# Mutating an antibody against ThiS

The target is the thiamine biosynthesis protein ThiS from Verrucomicrobiales.

Target sequence: MITLTINGEQQKVVKELSLGSLLINLGLGEKPVVVELNRQALSPSEFEEKILNDGDELEIITIAAGG

Starting antibody Fv, numbered sequentially along each chain: VH: QVQLVQSGAEVRKPGASVKVSCKASGDTSKPHADSWVRQAPGQGLEWMGSIYSIIDFIAYAQKFQGRVTITADESTSTAYMELSSLRSEDTAIYYCARLDIKENAFDSWGKGTLVTVSS VL: DIQMTQSPSTLSASIGDRVTITCRASEGVSDELAWYQQKPGKAPKLLIYKASSLQSGAPSRFSGSGSGTDFTLTISSLQPDDFATYYCQQSDSFPFTFGGGTKLEIK

Folding the sequences together gives this model.
């Protein structure tokens, strides 16, 4: 298990988890989201390639649902 | 911190199209959406749409769906709004505005572009 | 669409007064509510985001409160520079919608 900070709150996840898999686990795999990993914004093409590490800080922002 | 410079005033006849540009300068590193808000003379503010280029996502107000196209050119830091099939009620000041995605609010505005639609 | 109703539409007040402007959403918008100030001939300027957070550079006499459907903008001591029209705007759901505005006139 590794510990992440997601939107200011600590959560434990399995080792070797990709960012894409994390988003799916949070119910966000089909939603437009903006992600900052350690204060760096990532494009959606980077989500599956980015492996999360212990102590990583994530800010995940869902885009408004309507529209 | 971010300055938005819009293209100049336009005059059009009903049925024509108009394309307004918005060039950003300054600190552009924050996640943002390039957005367009219009204001008819003596009236309030009306959101037209936003392009979230970082995630290739665009939202339009349904009222303008089919008539408005919002695009962005990242290499020039310029966003565009094109409105087609113009009518007299489209006469307004068209603002570009930058939505800060974390604040979820329009923290930078252009000075506006007057578009006049008249016979 | 979420309708944003501001009241009053016009407000006259004296320098030094405490002024309150209200904004009501037709559906809950959580804290996704912003306030803007617009002076004649100028673009709007962000004052408050997330219902109560003061924008950098905005005067500390401005404050916002509320969540869900009922929101207020308060000016603690009205100054001459505060003559303007004020708009609320929700960003919880597309389309983003603005209130009809409150014109603040200084006596």
């Amino acid at each position: 298990m590794i510990t992440l900070t997601i939107n200011g709150e600590q959560q434990k996840v399995v080792k070797e988890l990709s960012l894409g898999s994390l988003l799916i686990n949070l119910g966000l795999g089909e939603k437009p989201v903006v992600v900052e990993l350690n204060r760096q914004a990532l494009s959606p093409s980077e989500f599956e390639e980015k492996i999360l590490n212990d102590g990583d800080e994530l800010e995940i922002i869902t885009i408004a649902a309507g529209g | 911190q971010v300055q938005l410079v819009q293209s100049g005033a336009e005059v059009r006849k009903p049925g024509a199209s108009v394309k307004v540009s918005c060039k950003a300068s300054g600190d552009t590193s924050k996640p943002h959406a390039d957005s367009w808000v219009r204001q008819a003379p003596g009236q309030g503010l009306e959101w037209m749409g936003s392009i979230y280029s970082i995630i290739d996502f665009i939202a339009y107000a349904q009222k303008f769906q089919g008539r408005v196209t919002i695009t962005a050119d990242e290499s020039t830091s310029t966003a565009y709004m094109e409105l087609s099939s113009l009518r007299s009620e489209d006469t307004a000041i068209y603002y570009c505005a930058r939505l800060d995605i974390k604040e979820n609010a329009f923290d930078s505005w252009g000075k506006g572009t007057l578009v006049t639609v008249s016979s | 669409d979420i309708q944003m109703t501001q009241s009053p539409s016009t407000l006259s007040a004296s320098i030094g007064d405490r002024v309150t402007i209200t904004c009501r959403a037709s559906e809950g918008v959580s804290d996704e509510l912003a306030w803007y100030q617009q002076k004649p001939g100028k673009a709007p300027k962000l004052l408050i985001y997330k219902a109560s957070s003061l924008q950098s550079g905005a005067p500390s006499r401005f404050s916002g409160s509320g969540s869900g459907t009922d929101f207020t903008l308060t000016i603690s001591s009205l100054q001459p520079d505060d003559f303007a029209t004020y708009y609320c705007q929700q960003s919880d759901s597309f389309p983003f919608t603005f209130g009809g505005g409150t014109k603040l006139e200084i006596k």

Every structure and outcome here is a computed prediction, and none has been measured in the laboratory.

## 1. Light D92N

Light D92, in CDR-L3, only grazes A64 and A65 in the target's C-terminal tail. Swapping its acid for an amide leaves predicted affinity about the same, so the starting design remains the running best. N92 makes a backbone-to-backbone hydrogen bond with A65, but that bond and the removal of the charge evidently add little.

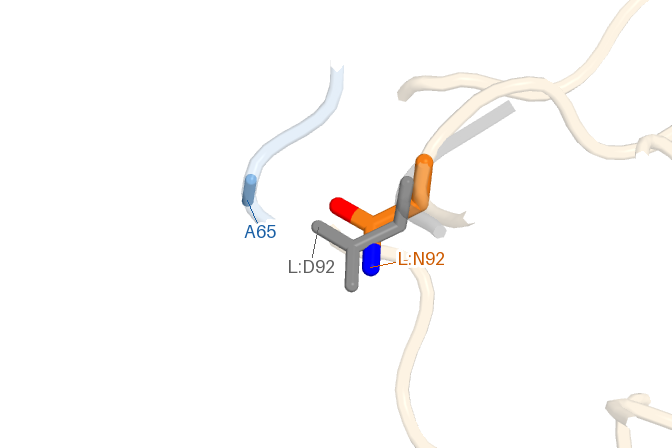
Light D92N beside target A65, with the old side chain in gray, the new one in orange and the target's residues in blue. These views use one predicted model apiece and draw its polar contacts as dashes; the discussion ignores those that don't recur across predictions.

## 2. Light S91G and F94L

In the same loop, light S91 brushes target A64, while light F94 rests against I63, A64 and G67. Shrinking both is predicted to weaken binding. G91 still brushes A64, L94 meets A64 and A65 but leaves I63 and G67, and heavy P31 loses target V34. The missing ring is a plausible cause, although glycine could also loosen the loop.

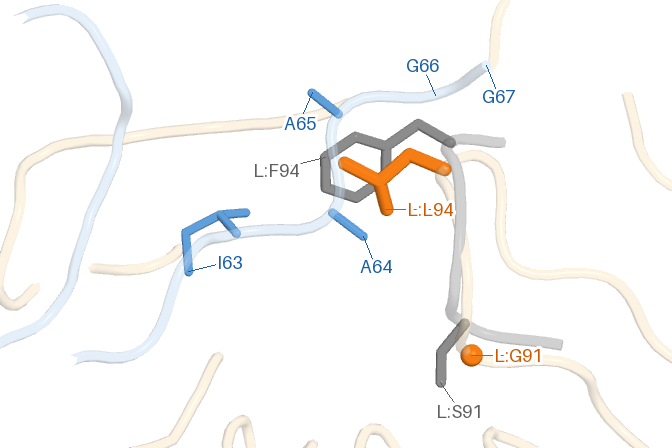
Light S91G and F94L beside target residues I63 through G67.

## 3. Heavy Y52V and I54D

These mutations move to CDR-H2, where heavy Y52 lies against target I63 and heavy I54 against A41. The variant is a poorer predicted binder. It cannot be placed on the target with confidence, so there are no new contacts to read. Losing the ring and putting a charge beside an alanine could each cost nonpolar packing.

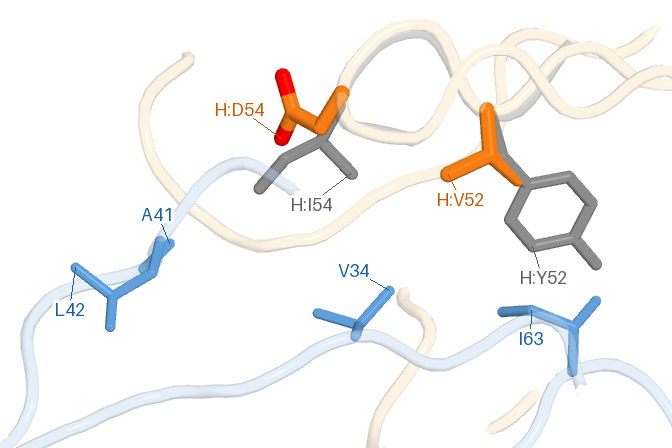
Heavy Y52V and I54D with target V34, A41, L42 and I63.

## 4. Heavy I101V

Heavy I101, in CDR-H3, sits on the target's strand residues V34 and I61. Trimming it to valine makes no appreciable difference to predicted affinity, and the running best keeps isoleucine. V101 reaches both partners, which suggests that a branched hydrophobic side chain suffices here with or without the extra carbon.

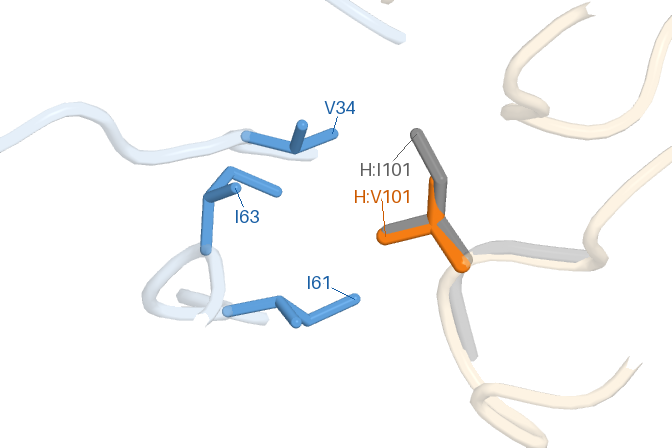
Heavy I101V with target V34, I61 and I63.

## 5. Heavy Y52M

This time heavy Y52, the ring against target I63, changes alone, to methionine. Predicted affinity falls sharply, and the model yields no reliable binding arrangement. Methionine is also hydrophobic, so the likely lesson is that this position needs something more particular to tyrosine, such as its broad, rigid face.

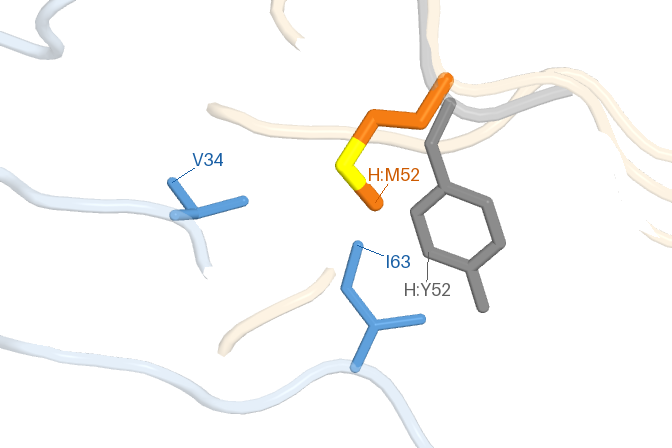
Heavy Y52M with target V34 and I63.

## 6. Heavy I55F

Heavy I55 nestles among target P32, V33, V34, P44 and I63. With phenylalanine in its place, the design is expected to be a much weaker binder. Its position on the target becomes uncertain. The surroundings are nonpolar and should suit either residue chemically, so I suspect the ring is the wrong size or shape.

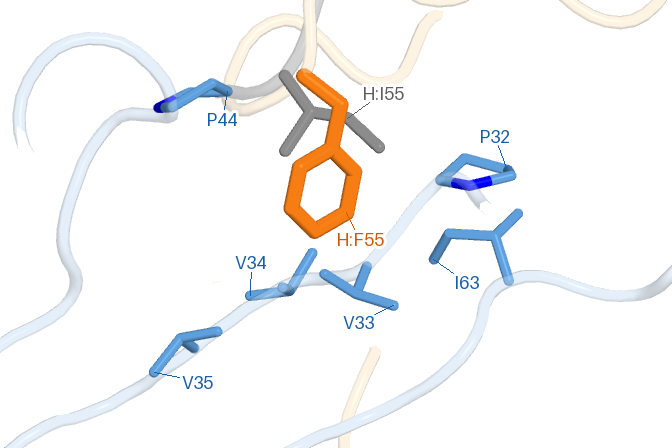
Heavy I55F, laid onto the earlier design's pose, with target P32 through V35, P44 and I63.

## 7. Heavy I54L and F57M

Heavy I54 touches target A41, and heavy F57 covers P32 and I63. With leucine and methionine at these positions the modelled interface improves, and this variant becomes the running best. L54 shifts to V34 and S43, M57 keeps P32 and I63, and neighbouring I55 gives up P32 and V34. The new side chains may let the loop settle more comfortably while staying hydrophobic, but their contributions cannot be separated.

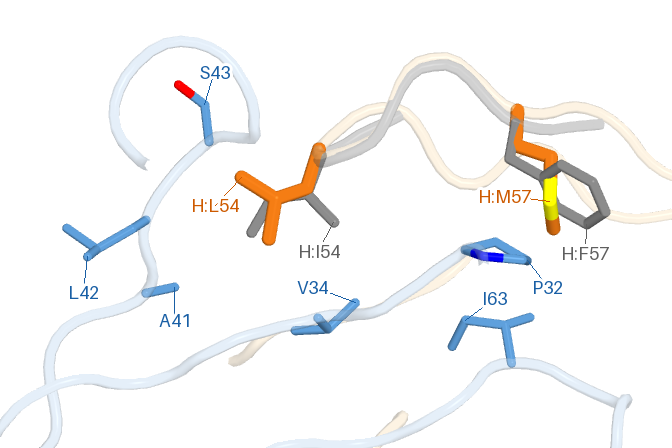
Heavy I54L and F57M with target P32, V34, A41, L42, S43 and I63.

## 8. Light D92Y

In the running best, light D92 skims target A64, A65 and G66. Tyrosine here is predicted to strengthen binding, and the mutation is carried forward.

Y92 lies against A65 and G66 and forms backbone-to-backbone hydrogen bonds with both. Light S93 now touches G66, the backbone of light F94 bonds to that of G67, and heavy I101 gains I63. Alanine and glycine leave the main chain exposed, and a flat ring probably helps hold it in register with CDR-L3. Asparagine, which brought no gain, offers no such surface.

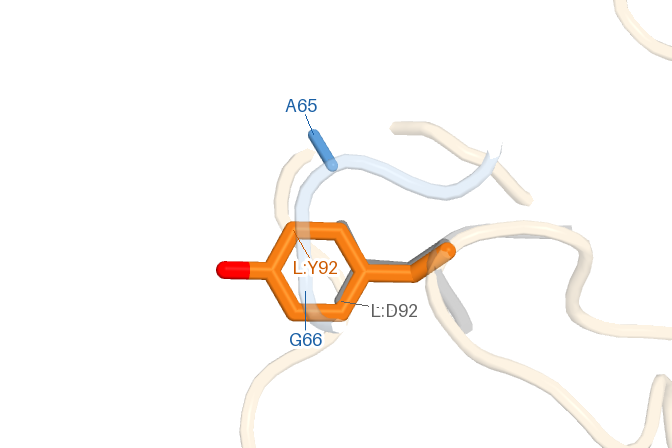
Light D92Y beside target A65 and G66.

## 9. Heavy P31L

Heavy P31, in CDR-H1, contacts target V34 and E36. Predicted affinity rises when it becomes leucine, giving a new running best. L31 keeps E36 and trades V34 for A41. Light S93 gains a hydrogen bond to the backbone of G67, while heavy K102 loses its packing against E36 but retains the salt bridge. Leucine's longer reach may let it cover both the alanine and the glutamate's aliphatic stem.

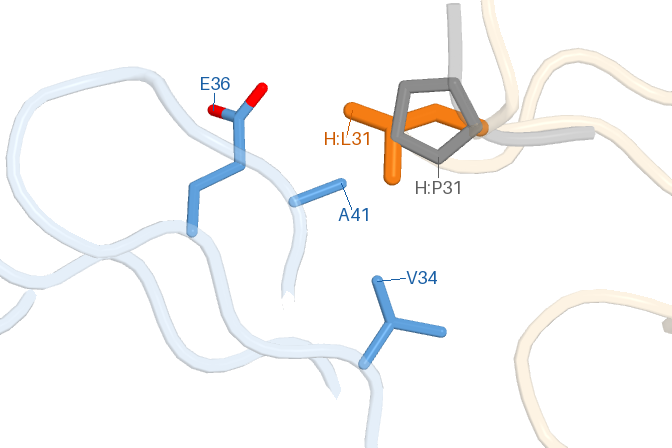
Heavy P31L with target V34, E36 and A41.

## 10. Heavy I55V

By now heavy I55 leans mainly on P44, in a target helix. Shortening it to valine gives a poorer predicted binder. V55 still touches P44, so the contacts do not explain the loss. Given the phenylalanine result, the site may be closely sized to isoleucine.

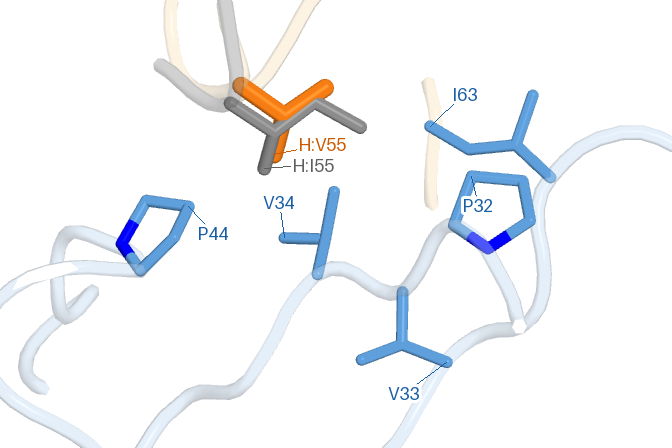
Heavy I55V with target P32, V33, V34, P44 and I63.

## 11. Light S93I and F94S

Light S93 touches target G66 and hydrogen-bonds to the backbone of G67. Light F94 lies against I63 and A64, with its own backbone bond to G67. When they become isoleucine and serine, the modelled interface deteriorates badly. Both new residues merely skim the tail, and light Y92 loses its backbone bonds and its packing against A65. These neighbours seem to hold the tail cooperatively, though either mutation could be responsible.

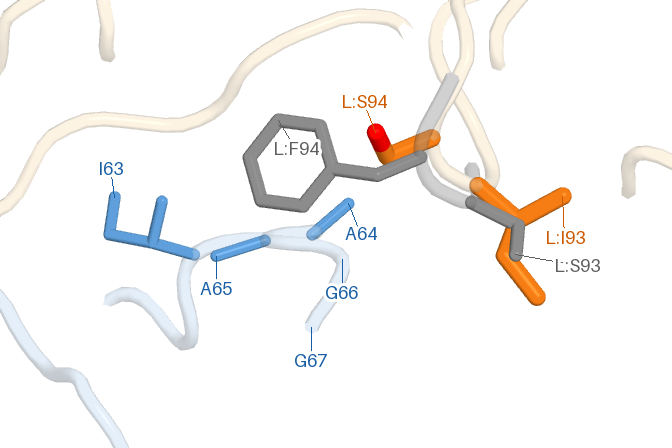
Light S93I and F94S beside target residues I63 through G67.

## 12. Heavy L54E

Heavy L54 rests against target S43. Replacing it with glutamate is predicted to weaken binding. E54 makes only glancing contact with the loop from A41 to P44, and although heavy I55 regains V34, light S93 loses its bond to G67. A carboxylate is costly to take out of water, and this stretch offers no positive side chain in return.

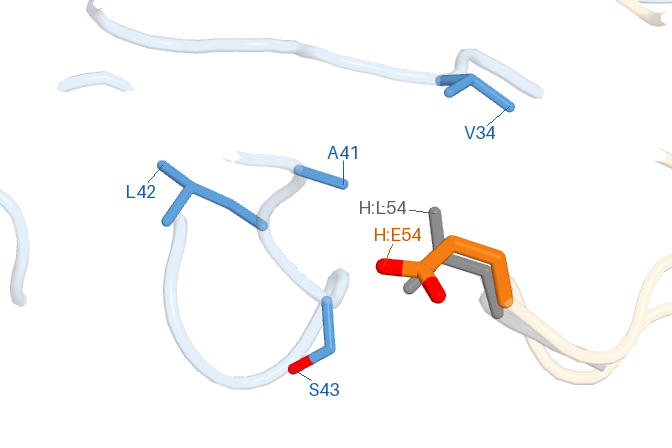
Heavy L54E with target V34, A41, L42 and S43.

## 13. Light Y92L and S93N

Light Y92 lies along target A65 and G66, bonding to their backbone, while light S93 engages G66 and G67. Predicted affinity falls with leucine and asparagine in their places. Both only brush A64 and A65, and their predecessors' hydrogen bonds are gone, though light F94 picks up A65. This fits a role for the ring in positioning the tail, but the change at 93 may also contribute.

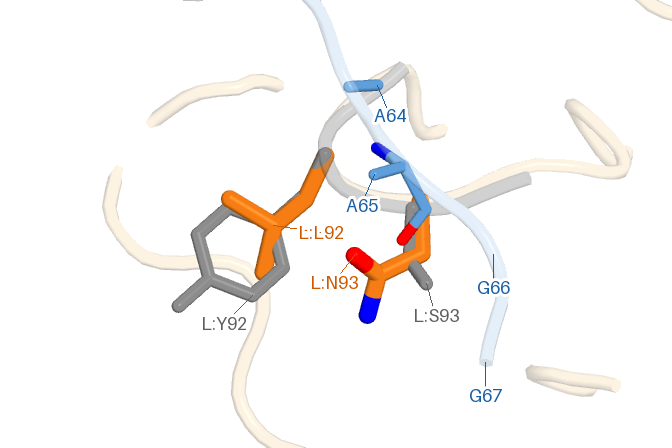
Light Y92L and S93N beside target residues A64 through G67.

## 14. Heavy L31T and Y52M

Heavy L31 spans target E36 and A41, and heavy Y52 still meets I63. The double mutant is expected to be a far weaker binder. T31 hardly reaches V34, E36 or A41, while M52 touches V34 and I63. Heavy I55 regains P32 and V34, but CDR-L3 loses packing against I63 and A65 and the S93 hydrogen bond. Y52M was damaging alone in an earlier background, so threonine's share is unclear.

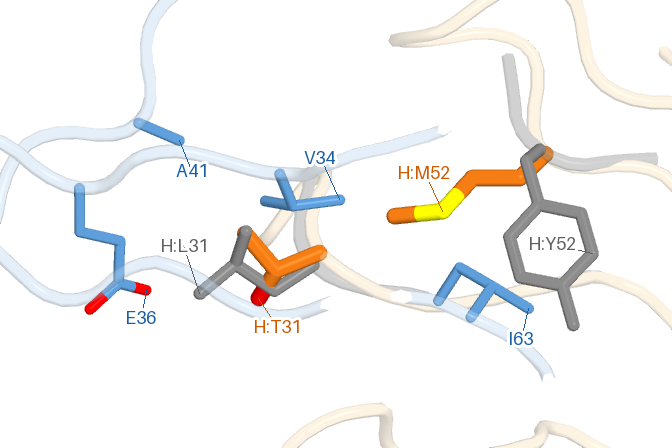
Heavy L31T and Y52M with target V34, E36, A41 and I63.

## 15. Heavy Y52R and M57F

Heavy Y52 and M57 share target I63, and M57 also touches P32. Putting arginine at 52 and restoring phenylalanine at 57 lowers predicted affinity steeply. No dependable model of the complex emerges. I suspect the arginine, which brings charge to a hydrophobic patch, since the starting design accommodated F57. This pairing cannot prove it.

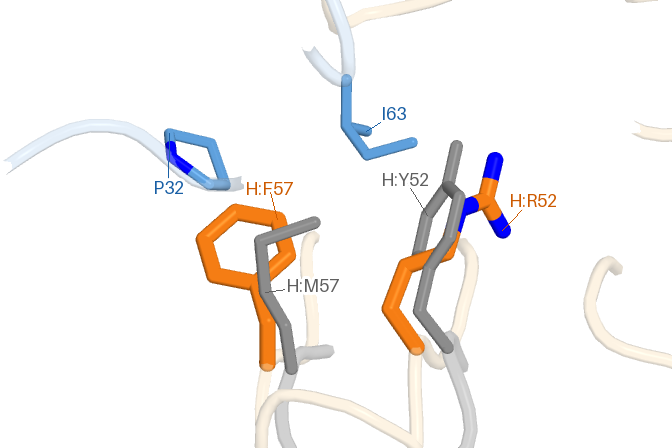
Heavy Y52R and M57F, laid onto the earlier design's pose, with target P32 and I63.

## 16. Heavy L54Y

Heavy L54, beside target S43, now becomes tyrosine. The result is a much poorer predicted binder. Yet Y54 lies against A41, L42 and S43 and hydrogen-bonds to the backbone of A41 and L42, while heavy L31 loses E36. The contacts alone do not account for so large a drop. The bulky ring may gain its partners at the expense of the fit nearby.

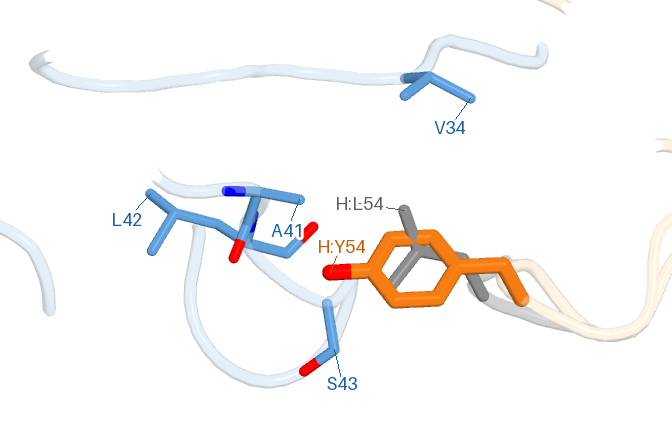
Heavy L54Y with target V34, A41, L42 and S43.

## 17. Heavy L31D

Aspartate replaces heavy L31, which contacts target E36 and A41. Binding is predicted to weaken greatly. D31 puts a negative charge close to E36, and light S93 touches G67 but no longer hydrogen-bonds to it. Repulsion between the carboxylates, on top of the lost leucine packing, is the likely reason.

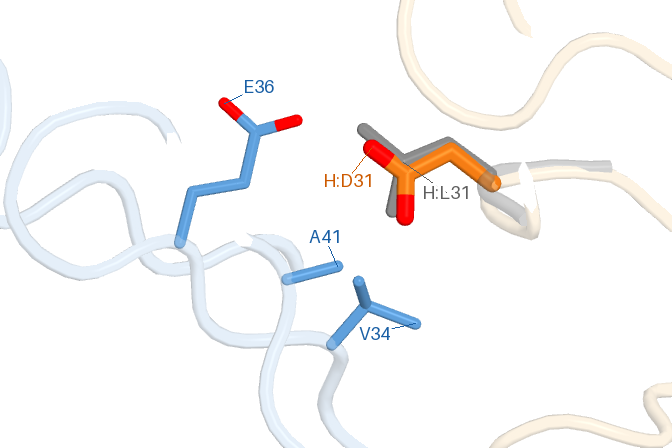
Heavy L31D with target V34, E36 and A41.

## 18. Heavy I55F and light Y92W

Heavy I55 touches target P44, and light Y92 packs and bonds along A65 and G66. With both enlarged, the modelled interface deteriorates severely. W92 preserves the tyrosine's interactions, and F55 reaches V33, V34, P44 and I63, so lost contacts are not the explanation. I55F is the stronger suspect because it was harmful alone, whereas tryptophan is never tested separately.

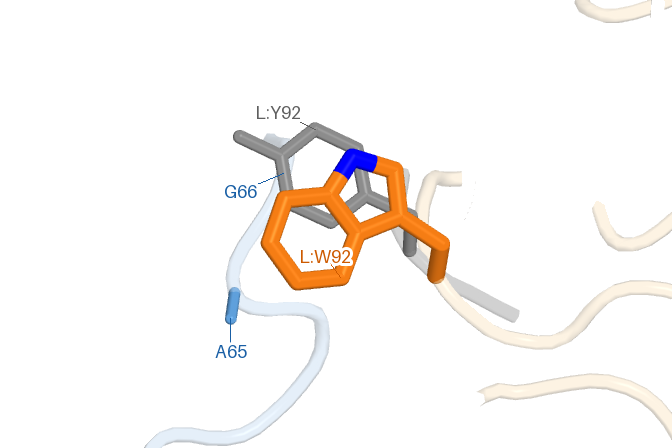
Light Y92W beside target A65 and G66.

## The best design

The best design overall is variant 9, which carries heavy P31L, I54L and F57M and light D92Y. It is expected to be a much stronger binder than the starting antibody, and its interface is modelled with confidence.

Its sequence: VH: QVQLVQSGAEVRKPGASVKVSCKASGDTSKLHADSWVRQAPGQGLEWMGSIYSLIDMIAYAQKFQGRVTITADESTSTAYMELSSLRSEDTAIYYCARLDIKENAFDSWGKGTLVTVSS VL: DIQMTQSPSTLSASIGDRVTITCRASEGVSDELAWYQQKPGKAPKLLIYKASSLQSGAPSRFSGSGSGTDFTLTISSLQPDDFATYYCQQSYSFPFTFGGGTKLEIK

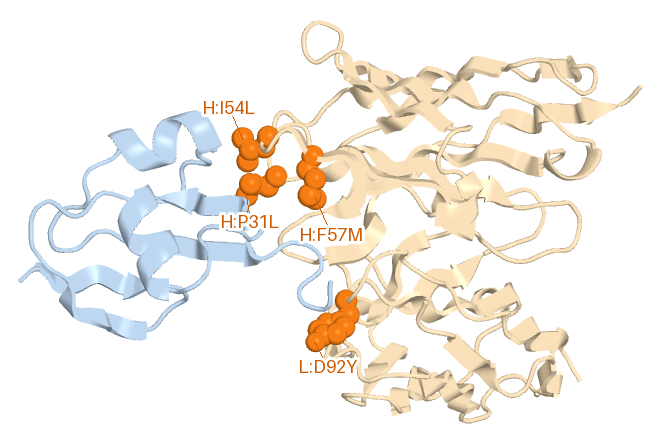
The whole final complex, with the target in pale blue, the binder in pale orange and the side chains that differ from the start as orange spheres.

## What this target wants

The predictions favor closely fitted hydrophobic side chains over the target's P32, V34, P44, I61 and I63. On the heavy chain, that means tyrosine at 52, isoleucine at 55, and isoleucine or valine at 101. Leucine at 54 and methionine at 57 are favored as a pair.

At the acidic edge of that patch, the models favor leucine at heavy 31, against target E36 and A41. Heavy K102 forms salt bridges with E36 and E59, although no variant tests its importance.

Along the target's tail, the predictions favor light Y92, S93 and F94, with aromatic rings flanking a small polar residue and hydrogen bonds running to the backbone from A65 to G67.

They argue against acids at heavy 31 or 54, bulky rings at heavy 54 or 55, shortening heavy I55, replacing heavy Y52, and stripping the rings from CDR-L3. Extra contacts are no guarantee of higher predicted affinity when a side chain outgrows its site.